Client: The target is cyclic diguanosine monophosphate-binding protein PA4608 from Pseudomonas aeruginosa: MSDQHDERRRFHRIAFDADSEILQGERRWEVLLHDVSLHGILVGQPQDWNGDPQRPFEARLYLGLDVLIRMEISLAWARDGLLGFECQHIDLDSISHLRRLVELNLGDEELLERELALLVSAHDD

The starting nanobody, numbered sequentially along its chain, is: QLQLVESGGGLVQAGGSMRLSCAASRNVINGLMGWHRQAPGKQRELVAKIFFVNTYLADSVKGRFTISRDNTKNTVYLQMNSLKVEDTAVYYCAALDADENRTYWGQGTQVTVSS

Backbone model:
Amino acid sequence: MSDQHDERRRFHRIAFDADSEILQGERRWEVLLHDVSLHGILVGQPQDWNGDPQRPFEARLYLGLDVLIRMEISLAWARDGLLGFECQHIDLDSISHLRRLVELNLGDEELLERELALLVSAHDD
Amino acid sequence: QLQLVESGGGLVQAGGSMRLSCAASRNVINGLMGWHRQAPGKQRELVAKIFFVNTYLADSVKGRFTISRDNTKNTVYLQMNSLKVEDTAVYYCAALDADENRTYWGQGTQVTVSS
Repeated sequence: MSDQHDERRRFHRIAFDADSEILQGERRWEVLLHDVSLHGILVGQPQDWNGDPQRPFEARLYLGLDVLIRMEISLAWARDGLLGFECQHIDLDSISHLRRLVELNLGDEELLERELALLVSAHDD
Repeated sequence: QLQLVESGGGLVQAGGSMRLSCAASRNVINGLMGWHRQAPGKQRELVAKIFFVNTYLADSVKGRFTISRDNTKNTVYLQMNSLKVEDTAVYYCAALDADENRTYWGQGTQVTVSS
């Protein structure tokens, strides 16, 4: 199975400004969020970054004082001052918040439903 | 459990200043803290929040209010300058505890700005 055949199944990434952090054990880093999707996140690498790429991380995205998106993530790549993470697990409350955030930024509920269907399709393989 | 206690509210004349404090009963540095307010007959609105060293202030209070935190005292402050009558509200401290995925609220402190 070629990676080239799967590139068209990319999830829509949205840019938004949310207070964001990455955690690993007792370590935490404030990060600049560049984009997020149901599949993962892209962040700026913090100055004191020393995360262990062989172990999972947690992302926390704060939308005001009453909405939190939490993801279990793994480091997929690091280059050019950026860190790309893949989402390994996200709870139902966080999925609901992220879905609403994507809907508000796209303004197109039908596109959001299509992206969710691609996520389910990717798991069937 | 997390307890949040606001203090510093009261009556002040327009153009005056006031500082609110919110003391947390335990360390909440791993979360997000800030202030909401609710004027009579209005919806509760976000006024300010602080995350690490970054602060947010609502457009209606930018240039007049500042938010800060003293992590050694588990306390967040809202410095309010150039107060206007429309700043009259009950001010609520809030903290989002990310480990619990739960927001805690203080009891609120009344701020009244007289003309």

Consultant: Every structure and outcome here comes from prediction, not measurement.

Client: The first mutant has two CDR3 replacements, A98Q and T103K. Binder A98 rests against target R60, Y62 and L68 and makes a backbone hydrogen bond to R70, while binder T103 hydrogen-bonds to the target's L65 backbone. Does the pair make the association less stable?

Consultant: Yes, it is predicted to be far less stable. Q98 hydrogen-bonds to target R28 and R60, and K103 forms a salt bridge with target D66, but the original hydrogen bonds go, as does some packing on target Y62, L65 and L68. The longer side chains may disturb the loop's fit, though neither can be blamed alone. The starting design remains the template, the best so far, on which the next mutant is built.

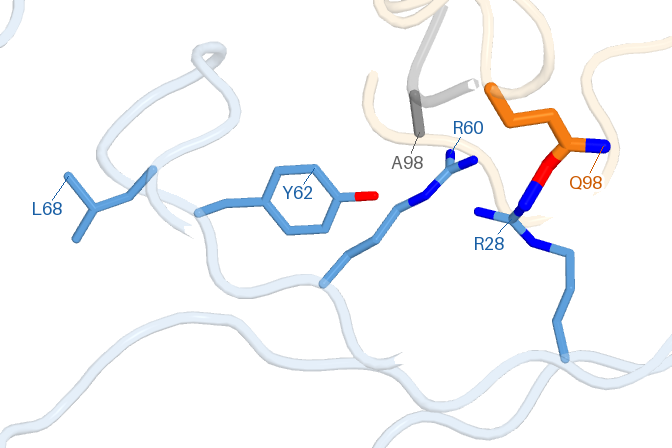
A98Q is shown with target R28, R60, Y62 and L68, the old side chain in gray, the new in orange and the target's residues in blue. The close-ups each come from a single predicted structure, whose polar contacts are dashed; some don't hold up in repeat predictions, and the text doesn't count them.

Client: Binder L32, in CDR1, lies against target Y62 and L65. Which binds more strongly, L32V or the template?

Consultant: Neither; they look equivalent in the predictions. Valine keeps both contacts, so a shorter hydrophobic side chain seems sufficient. The template stays.

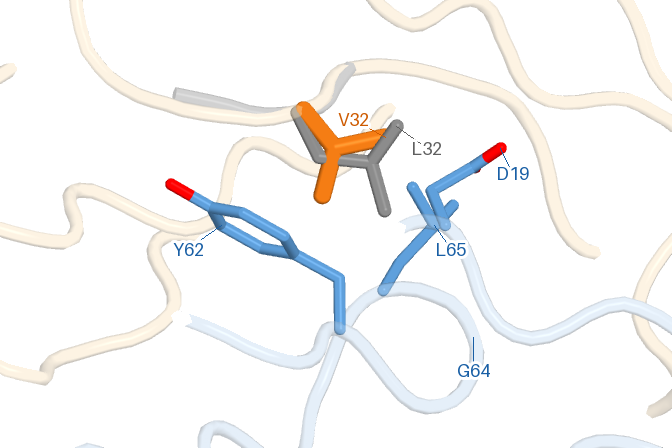
L32V is shown with target D19, Y62, G64 and L65, the old binder overlaid on the new pose.

Client: Binder M33, in CDR1, only grazes target L65. Is binding lower or higher after M33Q?

Consultant: Higher, by prediction. Glutamine is just as marginal a neighbour of target L65, and binder L46 loses its contact there, so the contacts don't explain the gain. M33Q enters the template.

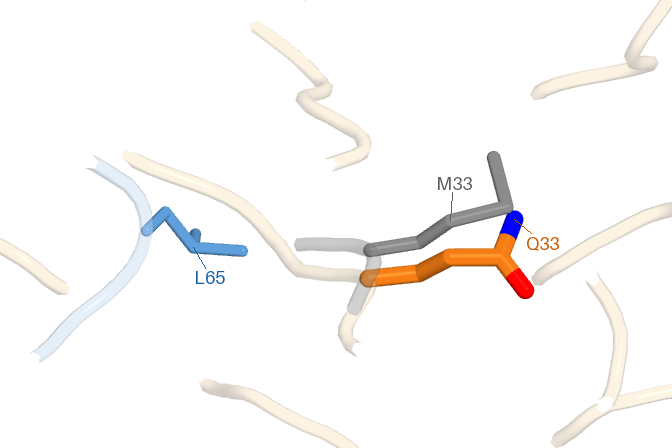
M33Q is shown beside target L65.

Client: Binder N54, in CDR2, hydrogen-bonds to target E30. True or false: N54R changes binding very little.

Consultant: True, as modelled. Arginine forms salt bridges with target D19 and E30, but the cost of desolvating and ordering a long charged side chain may cancel their benefit. The template is unchanged.

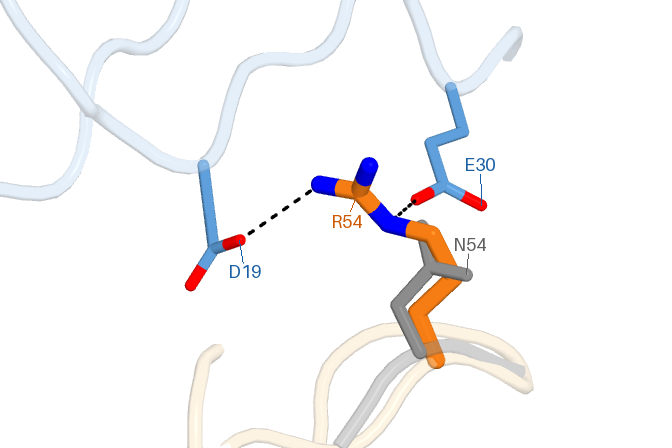
N54R is shown with target D19 and E30.

Client: With Q33 in place, binder L32 still touches target Y62 and L65. How does L32V bind compared with this template?

Consultant: It is expected to bind about as well. Valine again holds both contacts, apparently doing leucine's job, and the template keeps L32.

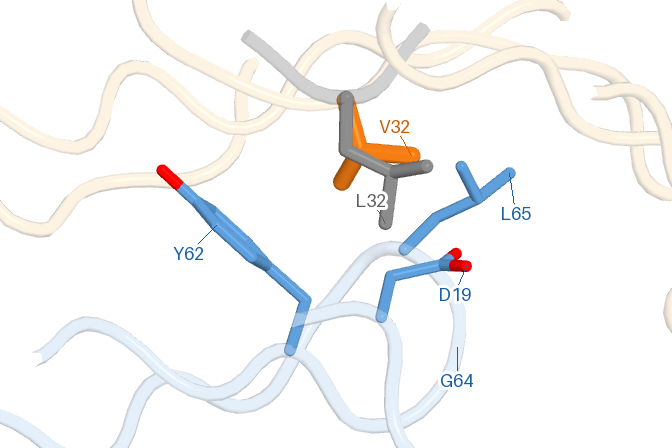
L32V is shown near target D19, Y62, G64 and L65.

Client: Binder D99, in CDR3, has a salt bridge to target R60 and a backbone hydrogen bond to target R70. Does the nanobody bind better with D99Y?

Consultant: No, predicted binding is worse. Tyrosine keeps the backbone bond but loses the salt bridge, suggesting that negative charge matters beside these arginines. D99 stays.

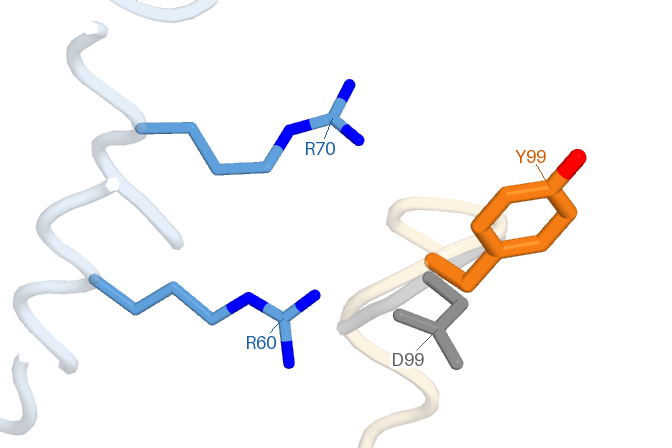
D99Y is shown with target R60 and R70.

Client: Binder V53, in CDR2, has only marginal contact with target E30. Does V53K make the association less stable?

Consultant: No, computed stability is about the same. Lysine hardly reaches target E30 either, which probably leaves the opposite charges with little to gain. It isn't carried forward.

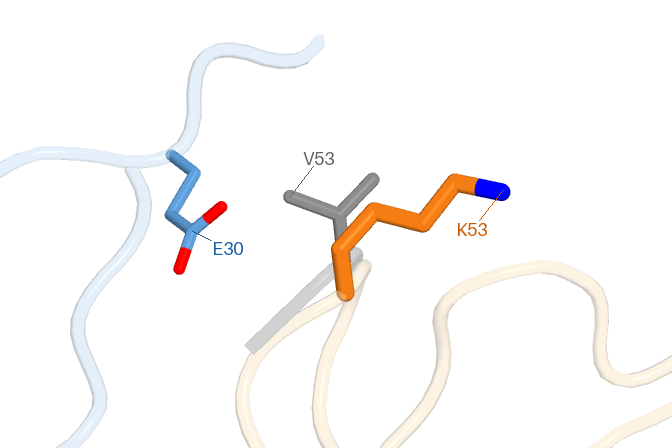
V53K is shown beside target E30.

Client: In the template, CDR1 residue N30 just brushes target E21 and R28. Rank N30E against the template.

Consultant: The template is predicted to bind slightly more strongly, and is kept. The glutamate lies against target R28, with a salt bridge and a backbone hydrogen bond, so the new contacts don't account for the dip. Repulsion from nearby target E21 is one possibility.

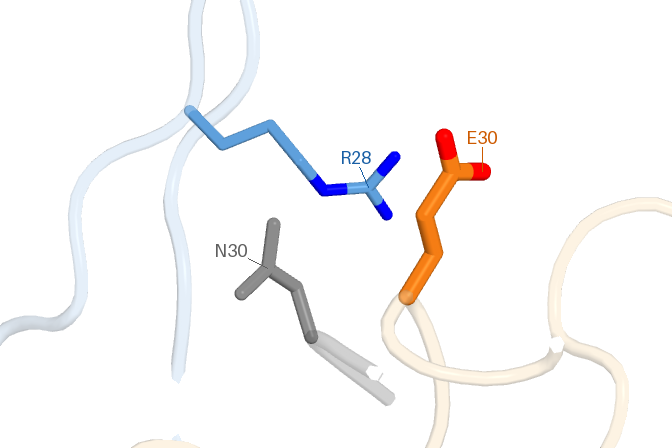
N30E is shown with target R28.

Client: Binder G34, in CDR1, scarcely meets target L65. Is binding lower or higher after G34L?

Consultant: Lower, in the prediction. The new leucine contacts target L65, as do binder T103 and W105, but binder L32, H36 and L96 all lose their hold on it. The added bulk seems to displace packing that is already there. G34 stays.

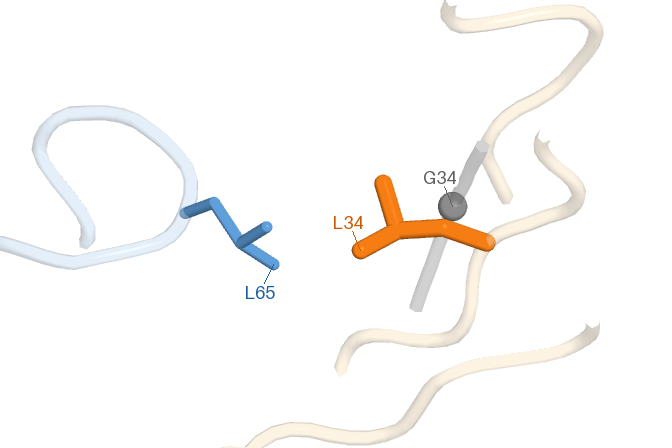
G34L is shown beside target L65.

Client: Binder F51, in CDR2, spreads across target D19, S20, E21, E30 and Y62. True or false: F51L changes binding very little.

Consultant: False; modelled binding deteriorates. Leucine keeps target D19, E21 and Y62 but misses S20 and E30, and binder F52 slips off target E21. A broad, flat ring probably covers these strands better, and the template retains F51.

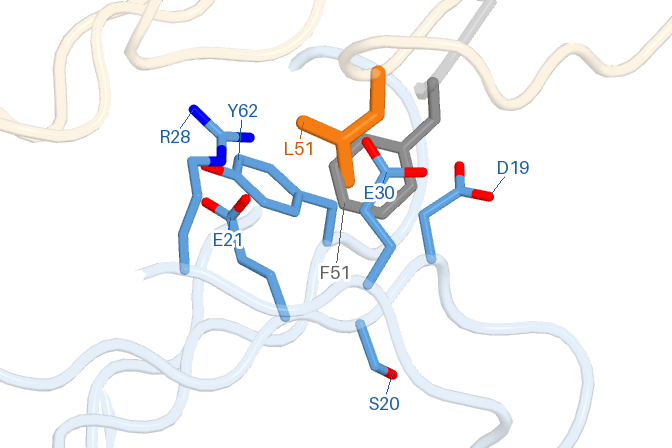
F51L is shown with target D19, S20, E21, R28, E30 and Y62.

Client: In the template, CDR2 residue F52 touches target E21 and E30, while CDR3 residue A98 touches target R60 and Y62 and has its backbone bond to R70. Does the nanobody bind better with F52T and A98Y together?

Consultant: No, it is predicted to bind far worse. The complex can't be modelled reliably, so there are no new contacts to interpret. Losing a ring at 52 or crowding position 98 could each contribute, but this mutant can't separate them. Neither is kept.

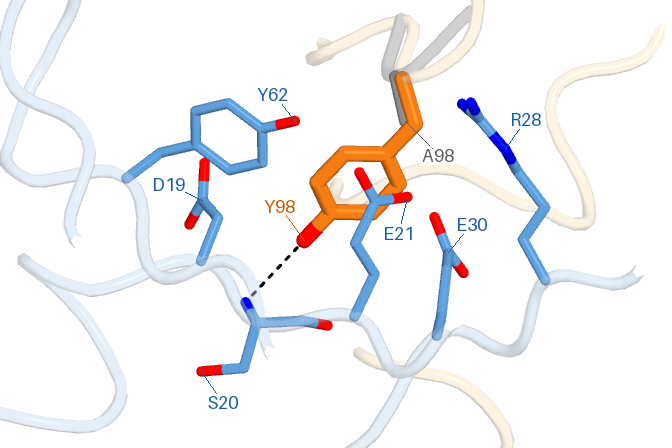
A98Y is shown with target D19, S20, E21, R28, E30 and Y62, the old binder overlaid on the new pose.

Client: Binder L32 in CDR1 and L96 in CDR3 both contact target Y62 and L65, and L96 also reaches target D66 and L68. How does a mutant with L32F and L96G compare with the template?

Consultant: It is expected to bind much more weakly, and its placement on the target is uncertain. Glycine may leave a hydrophobic gap, or phenylalanine may overfill its space; their shares are unknown. The template stands.

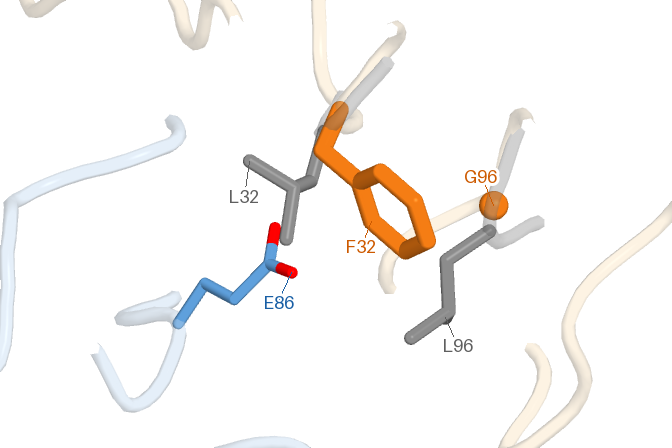
L96G and L32F are shown with target E86, the old binder overlaid on the new pose.

Client: Now take N54R with A98G. Binder N54 hydrogen-bonds to target E30, and binder A98 sits against target R60 and Y62, with its backbone bond to R70. Does this pair make the association less stable?

Consultant: No, the predicted association becomes more stable. R54 forms a salt bridge with target E30, G98 makes backbone hydrogen bonds to target R60 and R70, and binder F52 gains contact with target W29. Since N54R alone changes little on the same template, A98G appears to make the difference, at least alongside R54. Glycine may let the backbone settle closer to the target. Both replacements join the template.

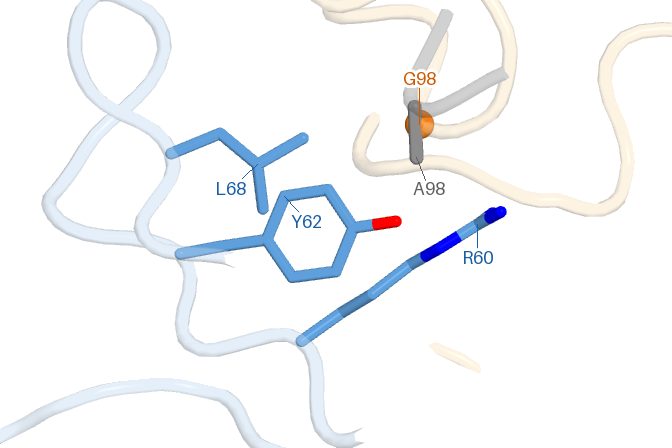
A98G is shown with target R60, Y62 and L68.

Client: In this template, binder L32 again rests on target Y62 and L65. Which binds more strongly, L32V or the template?

Consultant: The mutant appears slightly stronger in the predictions, and is kept. Valine holds both contacts, binder L46 regains target L65, and binder L96 adds target V67. As L32V is neutral on the earlier templates, this small gain may depend on the surrounding replacements.

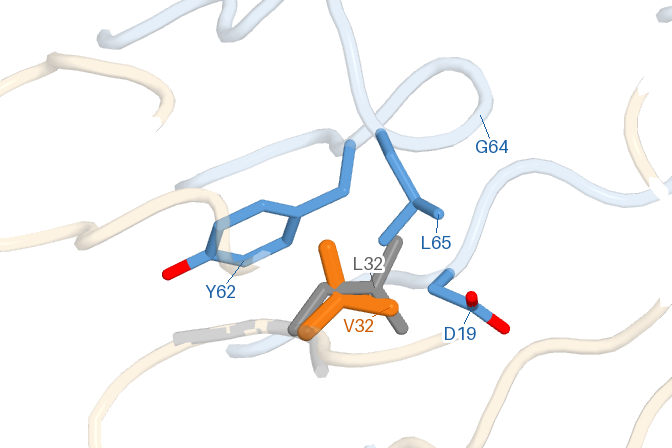
L32V is shown among target D19, Y62, G64 and L65.

Client: Which design is best overall?

Consultant: The one carrying L32V, M33Q, N54R and A98G. It has a confidently modelled interface and is predicted to bind far better than the start: QLQLVESGGGLVQAGGSMRLSCAASRNVINGVQGWHRQAPGKQRELVAKIFFVRTYLADSVKGRFTISRDNTKNTVYLQMNSLKVEDTAVYYCAALDGDENRTYWGQGTQVTVSS

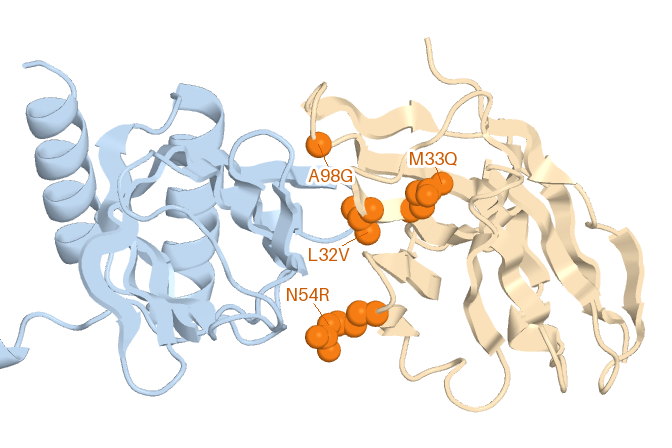
The whole final complex is shown with the target pale blue, the binder pale orange and the side chains that differ from the start as orange spheres.

Client: What does this target want from a binder?

Consultant: The predictions favor largely hydrophobic packing around target L65 and Y62: valine or leucine at binder 32 and leucine at 96, with framework H36 and L46 helping to surround L65. Glycine at binder 34 seems to leave room for this, and glutamine is preferred to methionine at 33 for unclear reasons.

Across the target's strands, they favor an aromatic ring at binder 51, with F52 alongside it in the best design. Near target R60 and R70, they favor glycine at binder 98 and an acidic side chain at 99.

They disfavor bulk at binder 34 and losing either the ring at 51 or the charge at 99. Large residues at 98 and glycine at 96 also look risky, though that evidence comes only from paired replacements. Adding charge at binder 30, 53 or 54 brings no predicted gain on its own, even where a new salt bridge forms.